# Substitutions in a minibinder against an ArsR family regulator

The target was an ArsR family transcriptional regulator from Thermococcus.

Target sequence: MSGKELNETTKRVFEFIKENPGLNFNEISRRLGLAKGDLQYHIYKLEKMGVVKSKRSGLKRHYFPAGIFSEKEEDVLSLISSENMREIIMYLITNPGITQKELCEKIGLSPPTINYYMSKLEKLGLVEGSREGKFVRYYFVGDRELFIKMIRNYHPSLLERWADRIVDIFLDFGG

Starting binder sequence: MTEEERHQELLDRFFDKRGEEFGEEFGRLMRQAMEELGFDFDEFSFLDTPEQEEKLRKFVRQMLDKFLKKLAQ

In silico complex, binder last:
Amino acid sequence: MSGKELNETTKRVFEFIKENPGLNFNEISRRLGLAKGDLQYHIYKLEKMGVVKSKRSGLKRHYFPAGIFSEKEEDVLSLISSENMREIIMYLITNPGITQKELCEKIGLSPPTINYYMSKLEKLGLVEGSREGKFVRYYFVGDRELFIKMIRNYHPSLLERWADRIVDIFLDFGG
Amino acid sequence: MTEEERHQELLDRFFDKRGEEFGEEFGRLMRQAMEELGFDFDEFSFLDTPEQEEKLRKFVRQMLDKFLKKLAQ
């Protein structure tokens, strides 16, 4: 491949990371349709140039444009890069006192899957549980303004899905 | 049934369903956002064409944006 083609692909990767901050390596590879070895080369080049940085969260690295976001913003972007986590956080913010059963029903995920995400949020200090008999009610205790800002700016598809659900209710009324 | 009574009934059912699907706080703030944006029930009383549905979708996105701004405070 010519050096011109690699430069064009490198630019394509950089622009994608700028538009989609906080994605992990596998998500970037899948979304761009690049083989993992090719992506690794381009990301290495961008990191060496100092225009992209990465940050570890658990077992995965998440990628950001360098010098744009605070550490706190990068942590939020990494967390909400997961579609399931975005939905869970949104329901927690909009439904104070929601139970795990209600989350499972609203999101359509299994109890073990919801428990995985809720345990992570509890460990991060973003959610607190209050026991009421056999049930635990959950409350979001993180920075709502920051999470909402990052979702609105970088994950508008969540808002489109919520809007579609609202529109469907209007269409049901109209028959 | 009068046109006003029909409009009120549809609004009541809409917001009751909002409470069931998205929670009471969401429903309350969505009502407030609709009022602030000047919801015109007559404009959306017929949703028979793709253009009318897209207009409603655009309005709903504006409502949701207003709701999220209020919720962030």

All structures and binding effects described here were inferred by computation rather than observed.

## Step 1: L to F at position 10

In helix 1, binder L10 rested against target F173. With phenylalanine in its place, predicted affinity held. The ring reached target F170 as well, but binder F22 traded target I166 for Y91, possibly offsetting the gain. The starting design remained the template for further substitutions.

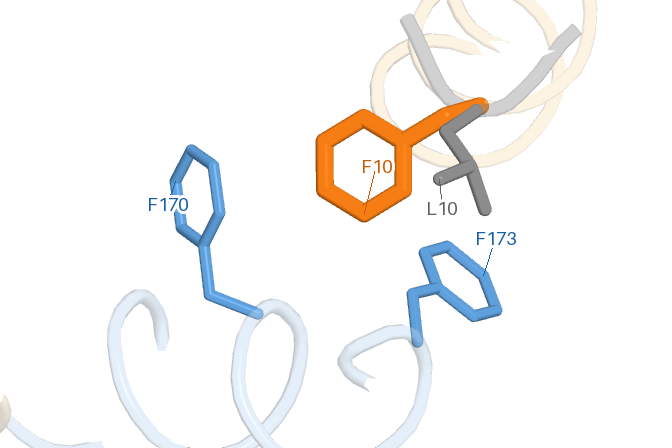
L to F at position 10 beside target F170 and F173, with the old side chain gray, the new one orange and target residues blue. Each close-up shows one of several predicted models, with close polar atoms joined by dashes; only those that persist from model to model count as bonds in the text.

## Step 2: K to D at position 69

Binder K69, in helix 3, lay against the similarly charged target R152. Aspartate here was predicted to benefit binding. It formed a salt bridge with R152, so the gain probably came from turning repulsion into attraction. D69 entered the template.

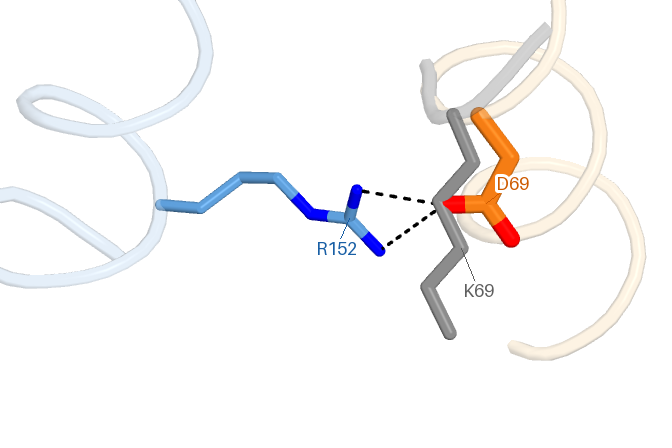
K to D at position 69, with target R152.

## Step 3: E to I at position 53

Binder E53, in helix 3, contacted target L171. In the model, isoleucine seemed not to matter for binding and was not kept. It only grazed L171, so its added hydrophobicity apparently went unused.

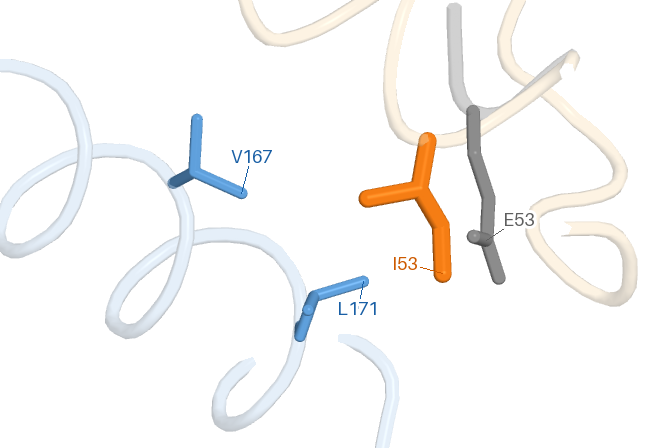
E to I at position 53, with target V167 and L171.

## Step 4: L to F at position 10 and E to R at position 53

In the template, L10 touched target F173 and E53 touched target L171. The prediction for the pair was a probable improvement, and both were carried forward.

F10 covered target F170, F173 and G174, while R53 lay along target V167 and L171 and formed a salt bridge with D168. Binder R57 also paired with target E160. Arginine plausibly suited this spot because its long stem could cross hydrophobic residues to reach an acid. F10 alone had been neutral, but R53 was never tried alone, so the credit stayed with the pair.

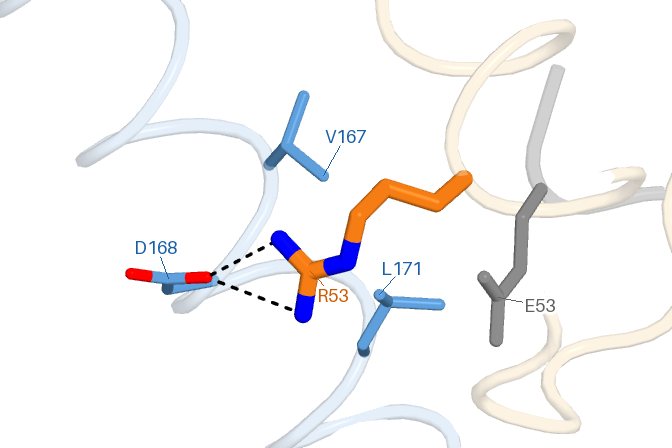
E to R at position 53, with target V167, D168 and L171.

## Step 5: F to M at position 14

Binder F14, in helix 1, nestled against target I169, F170 and F173. The methionine variant was predicted to bind more loosely than the template and was dropped. M14 held no lasting target contact, suggesting that a flexible chain could not replace a broad ring on this aromatic patch.

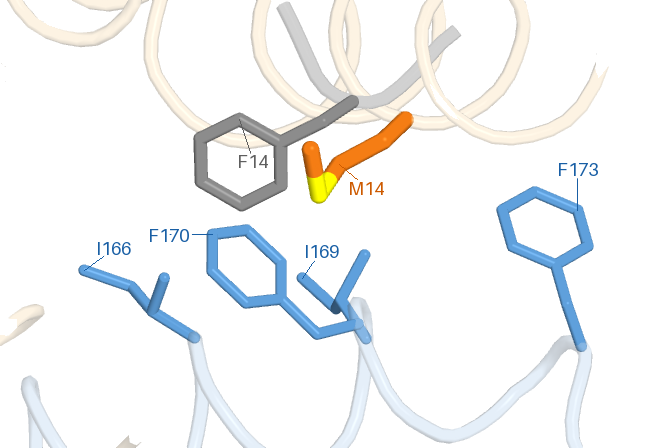
F to M at position 14, with target I166, I169, F170 and F173.

## Step 6: L to D at position 71

Late in helix 3, binder L71 sat against target I93 and I148. The computed effect of aspartate was strongly unfavorable, and leucine stayed. D71 found no stable partner, and binder D65 and L68 each lost an interaction with target R152. A charge facing hydrophobic side chains probably unsettled this end of the helix.

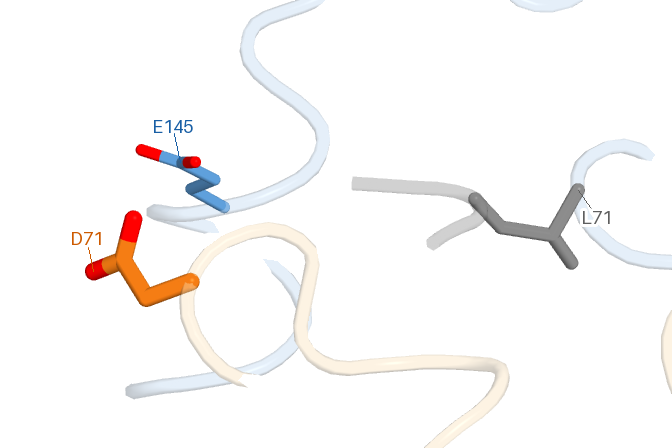
L to D at position 71, with target E145 and the old binder laid onto the new pose.

## Step 7: R to L at position 18

Binder R18, in helix 1, only brushed target I169. As a result of the substitution, predicted affinity increased, and L18 joined the template. Leucine packed against target I166 and I169, while binder E21 gained a salt bridge with target R165. A compact nonpolar side chain likely matched the isoleucines better than a charged one.

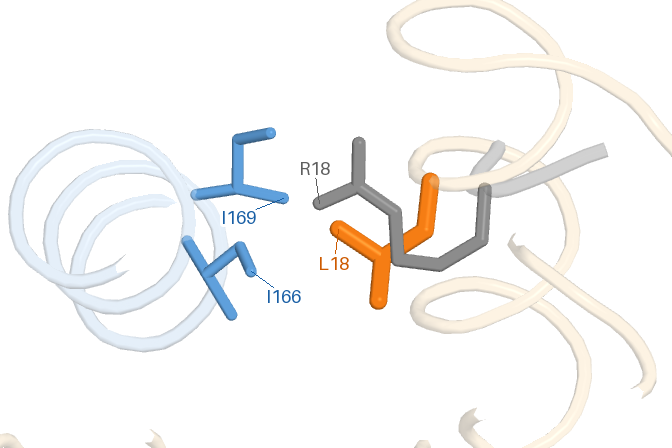
R to L at position 18, with target I166 and I169.

## Step 8: K to I at position 17

Binder K17, in helix 1, lay across target I169 and F173. Applied to the template, isoleucine was predicted to be neutral and was not adopted. It touched the same residues, so the lysine's hydrocarbon stem may already have supplied the useful packing.

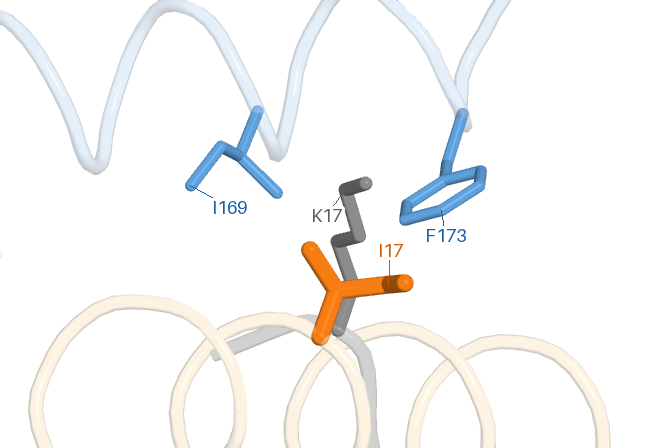
K to I at position 17, with target I169 and F173.

## Step 9: S to V at position 45 and D to W at position 48

In a binder loop, S45 skimmed target L171 and D48 rested on it. Together, the substitutions seemed not to matter for modelled binding, and neither was kept. V45 had no persistent contact, while W48 met target F170 and L171. Binder F46 lost target F170 and G174, so one ring may simply have taken over from another.

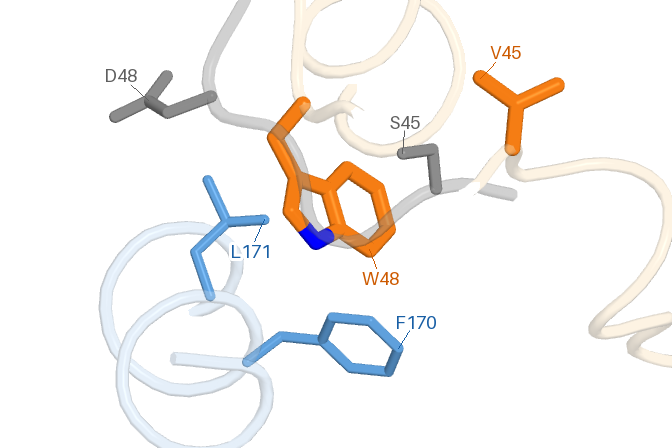
S to V at position 45 and D to W at position 48, with target F170 and L171.

## Step 10: F to W at position 46

Binder F46, in the same loop, touched target F170 and G174. Tryptophan was computed to be a probable wash, leaving the template unchanged. The larger ring met the same residues and apparently added little.

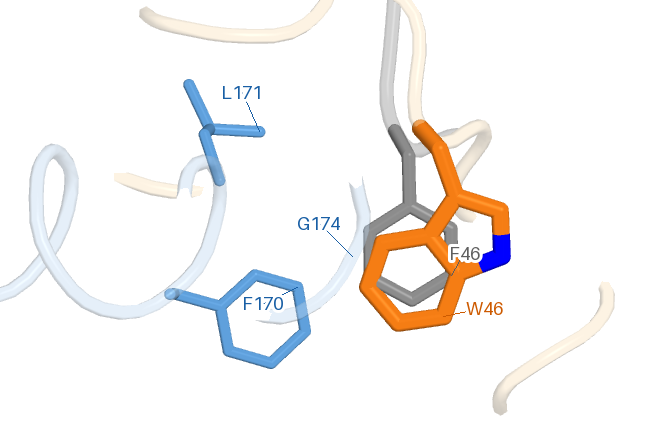
F to W at position 46, with target F170, L171 and G174.

## Step 11: F to A at position 46

This substitution removed the binder ring that lay on target F170 and G174. The variant was predicted to bind about as tightly as the template, which was retained. A46 lost touch with the target, but binder L47 settled onto target F170 and L171, perhaps compensating.

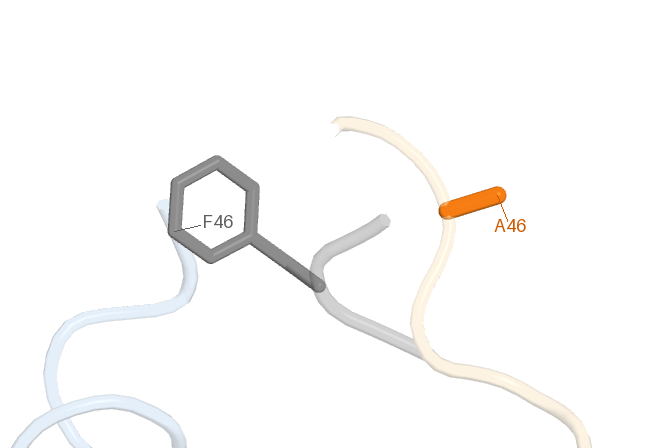
F to A at position 46, with the old binder laid onto the new pose and no target residue near enough to draw.

## Step 12: A to T at position 72

Binder A72, at the end of helix 3, contacted target E145. The computed effect of threonine was null, and alanine stayed. T72 also reached target I148, but extra packing at this edge seemed to count for little.

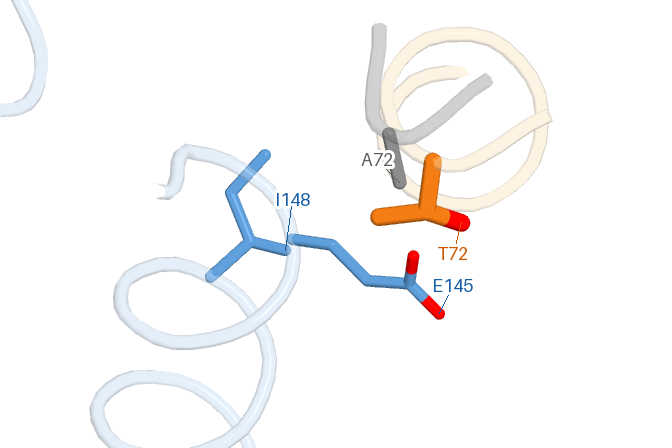
A to T at position 72, with target E145 and I148.

## Step 13: F to M at position 67

Binder F67, in helix 3, leaned on target T94. With methionine, predicted affinity rose, and M67 was carried forward. It scarcely reached T94, so its own contacts did not explain the gain. Binder E25, however, gained a backbone hydrogen bond to target N95 and packing against N95 and P96. Removing the ring may have let helix 2 settle against that target loop.

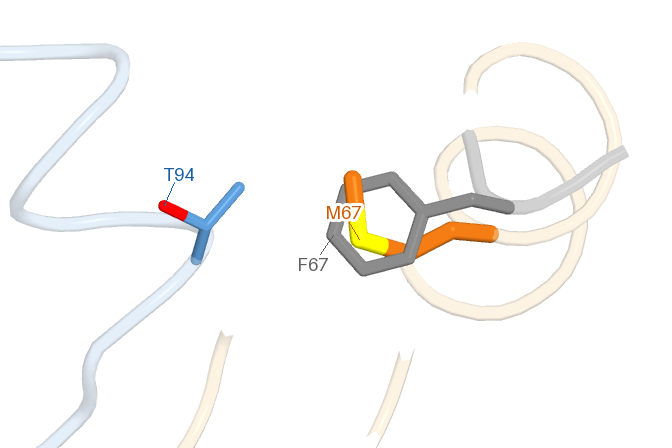
F to M at position 67, with target T94.

## Step 14: D to S at position 48

Binder loop residue D48 lay against target L171. Serine was predicted to be neutral for binding and was not kept. S48 made no lasting contact and binder F46 came off the target, while binder L47 took up target F170 and L171, again suggesting an adaptable loop.

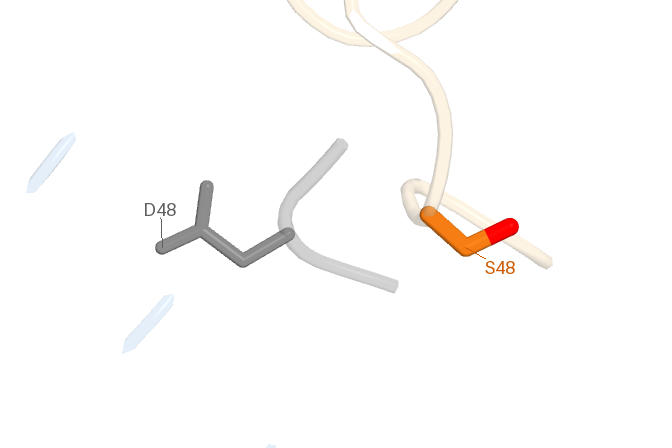
D to S at position 48, with the old binder laid onto the new pose and no target residue near enough to draw.

## Step 15: Q to S at position 73

The binder's C-terminal Q73 made a backbone hydrogen bond to target R144. Serine seemed to make no difference to predicted binding, so glutamine stayed. S73 only grazed R144, implying that the terminal bond contributed little.

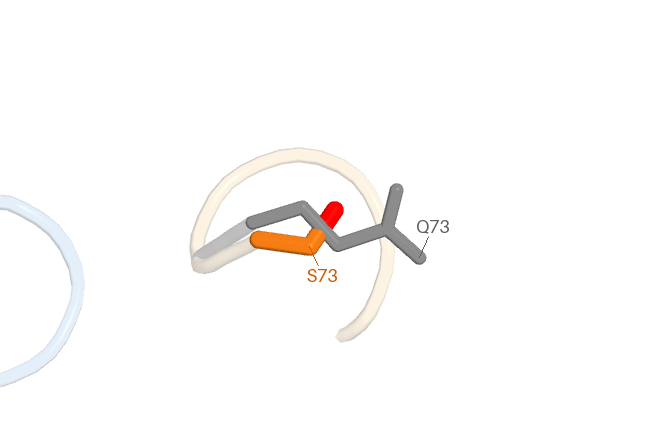
Q to S at position 73, with no target residue near enough to draw.

## Step 16: F to V at position 22

Binder F22, in helix 1, touched target W162, R165 and I166 and made a backbone hydrogen bond to N95. The prediction for valine was a probable wash, and the template stood. V22 retained only W162, but binder L64 gained target W162 and I166, which may have covered the loss.

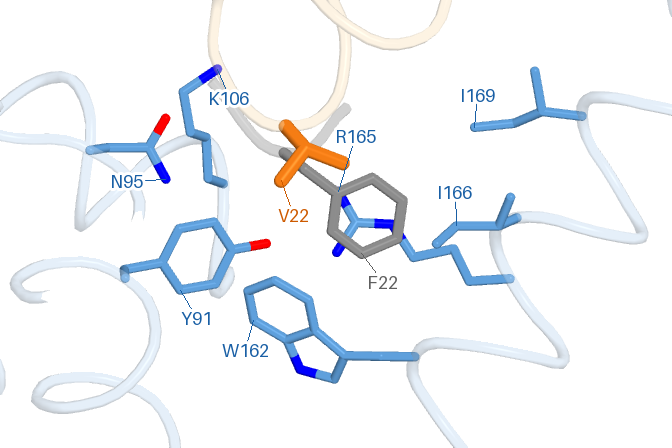
F to V at position 22, with target residues including N95, W162, R165 and I166.

## Step 17: L to N at position 47

Binder loop residue L47 had only a glancing contact with target L171. The asparagine variant was expected to bind about as tightly as the template and was set aside. N47 was just as marginal, which probably explained why polarity was tolerated.

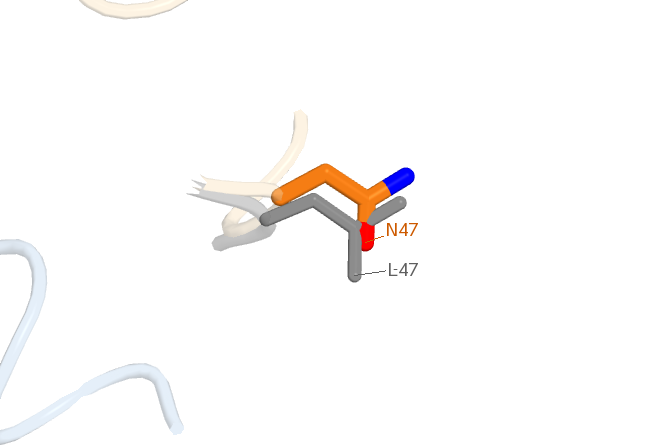
L to N at position 47, with no target residue near enough to draw.

## Step 18: F to M at position 39 and R to L at position 57

Binder F39, in a loop, touched target F170, and binder R57, in helix 3, formed a salt bridge with target D164. The pair's computed effect was null, and neither was adopted. M39 lost steady contact, while L57 packed against target A163, D164 and V167. Binder F41 reached F170 and binder R53 paired with D164, so neighbors may have filled both roles.

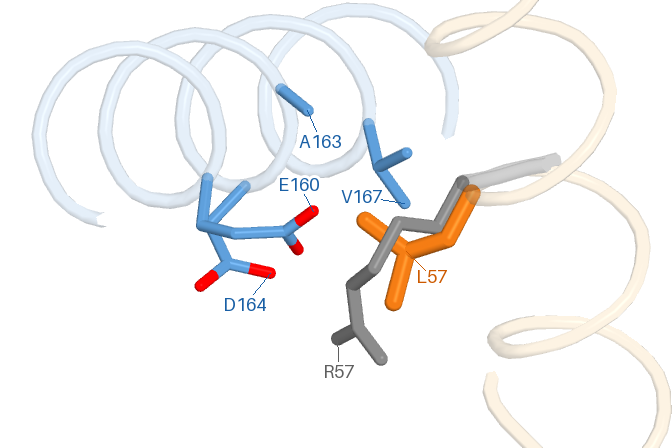
R to L at position 57, with target E160, A163, D164 and V167.

## The best design

The best design was the template from step 13, predicted to bind far better than the start. It carried L to F at position 10, R to L at position 18, E to R at position 53, F to M at position 67 and K to D at position 69.

Final binder sequence: MTEEERHQEFLDRFFDKLGEEFGEEFGRLMRQAMEELGFDFDEFSFLDTPEQREKLRKFVRQMLDKMLDKLAQ

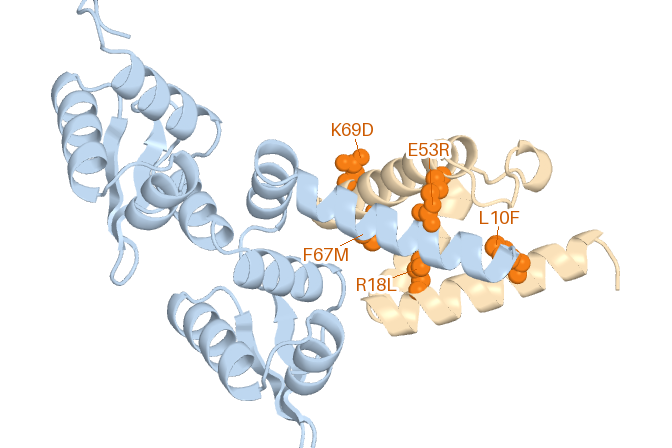
The whole final complex, with the target pale blue, the binder pale orange and side chains that differ from the start as orange spheres.

## What this target wants from a binder

The predictions favored a hydrophobic face against target I166, I169, F170 and F173, with an aromatic ring at binder position 14 and leucine at 18. Binder F26, L56 and V60 extended the packing along that target helix, though they were never varied. At target I93, the preference was for leucine over aspartate at binder position 71.

Around these patches, the predictions favored complementary charges: aspartate at binder position 69 facing target R152, and arginine at 53 facing target D168, the latter supported only together with binder F10. Methionine was preferred to phenylalanine at binder position 67, probably for an indirect reason.

The substitutions tried at binder positions 17, 22, 45 to 48, 72 and 73, and at 39 and 57 together, left predicted binding about the same, even when they added contacts. The features to avoid were a positive charge beside target R152, loss of the ring at binder position 14 and, above all, an acidic side chain at binder position 71.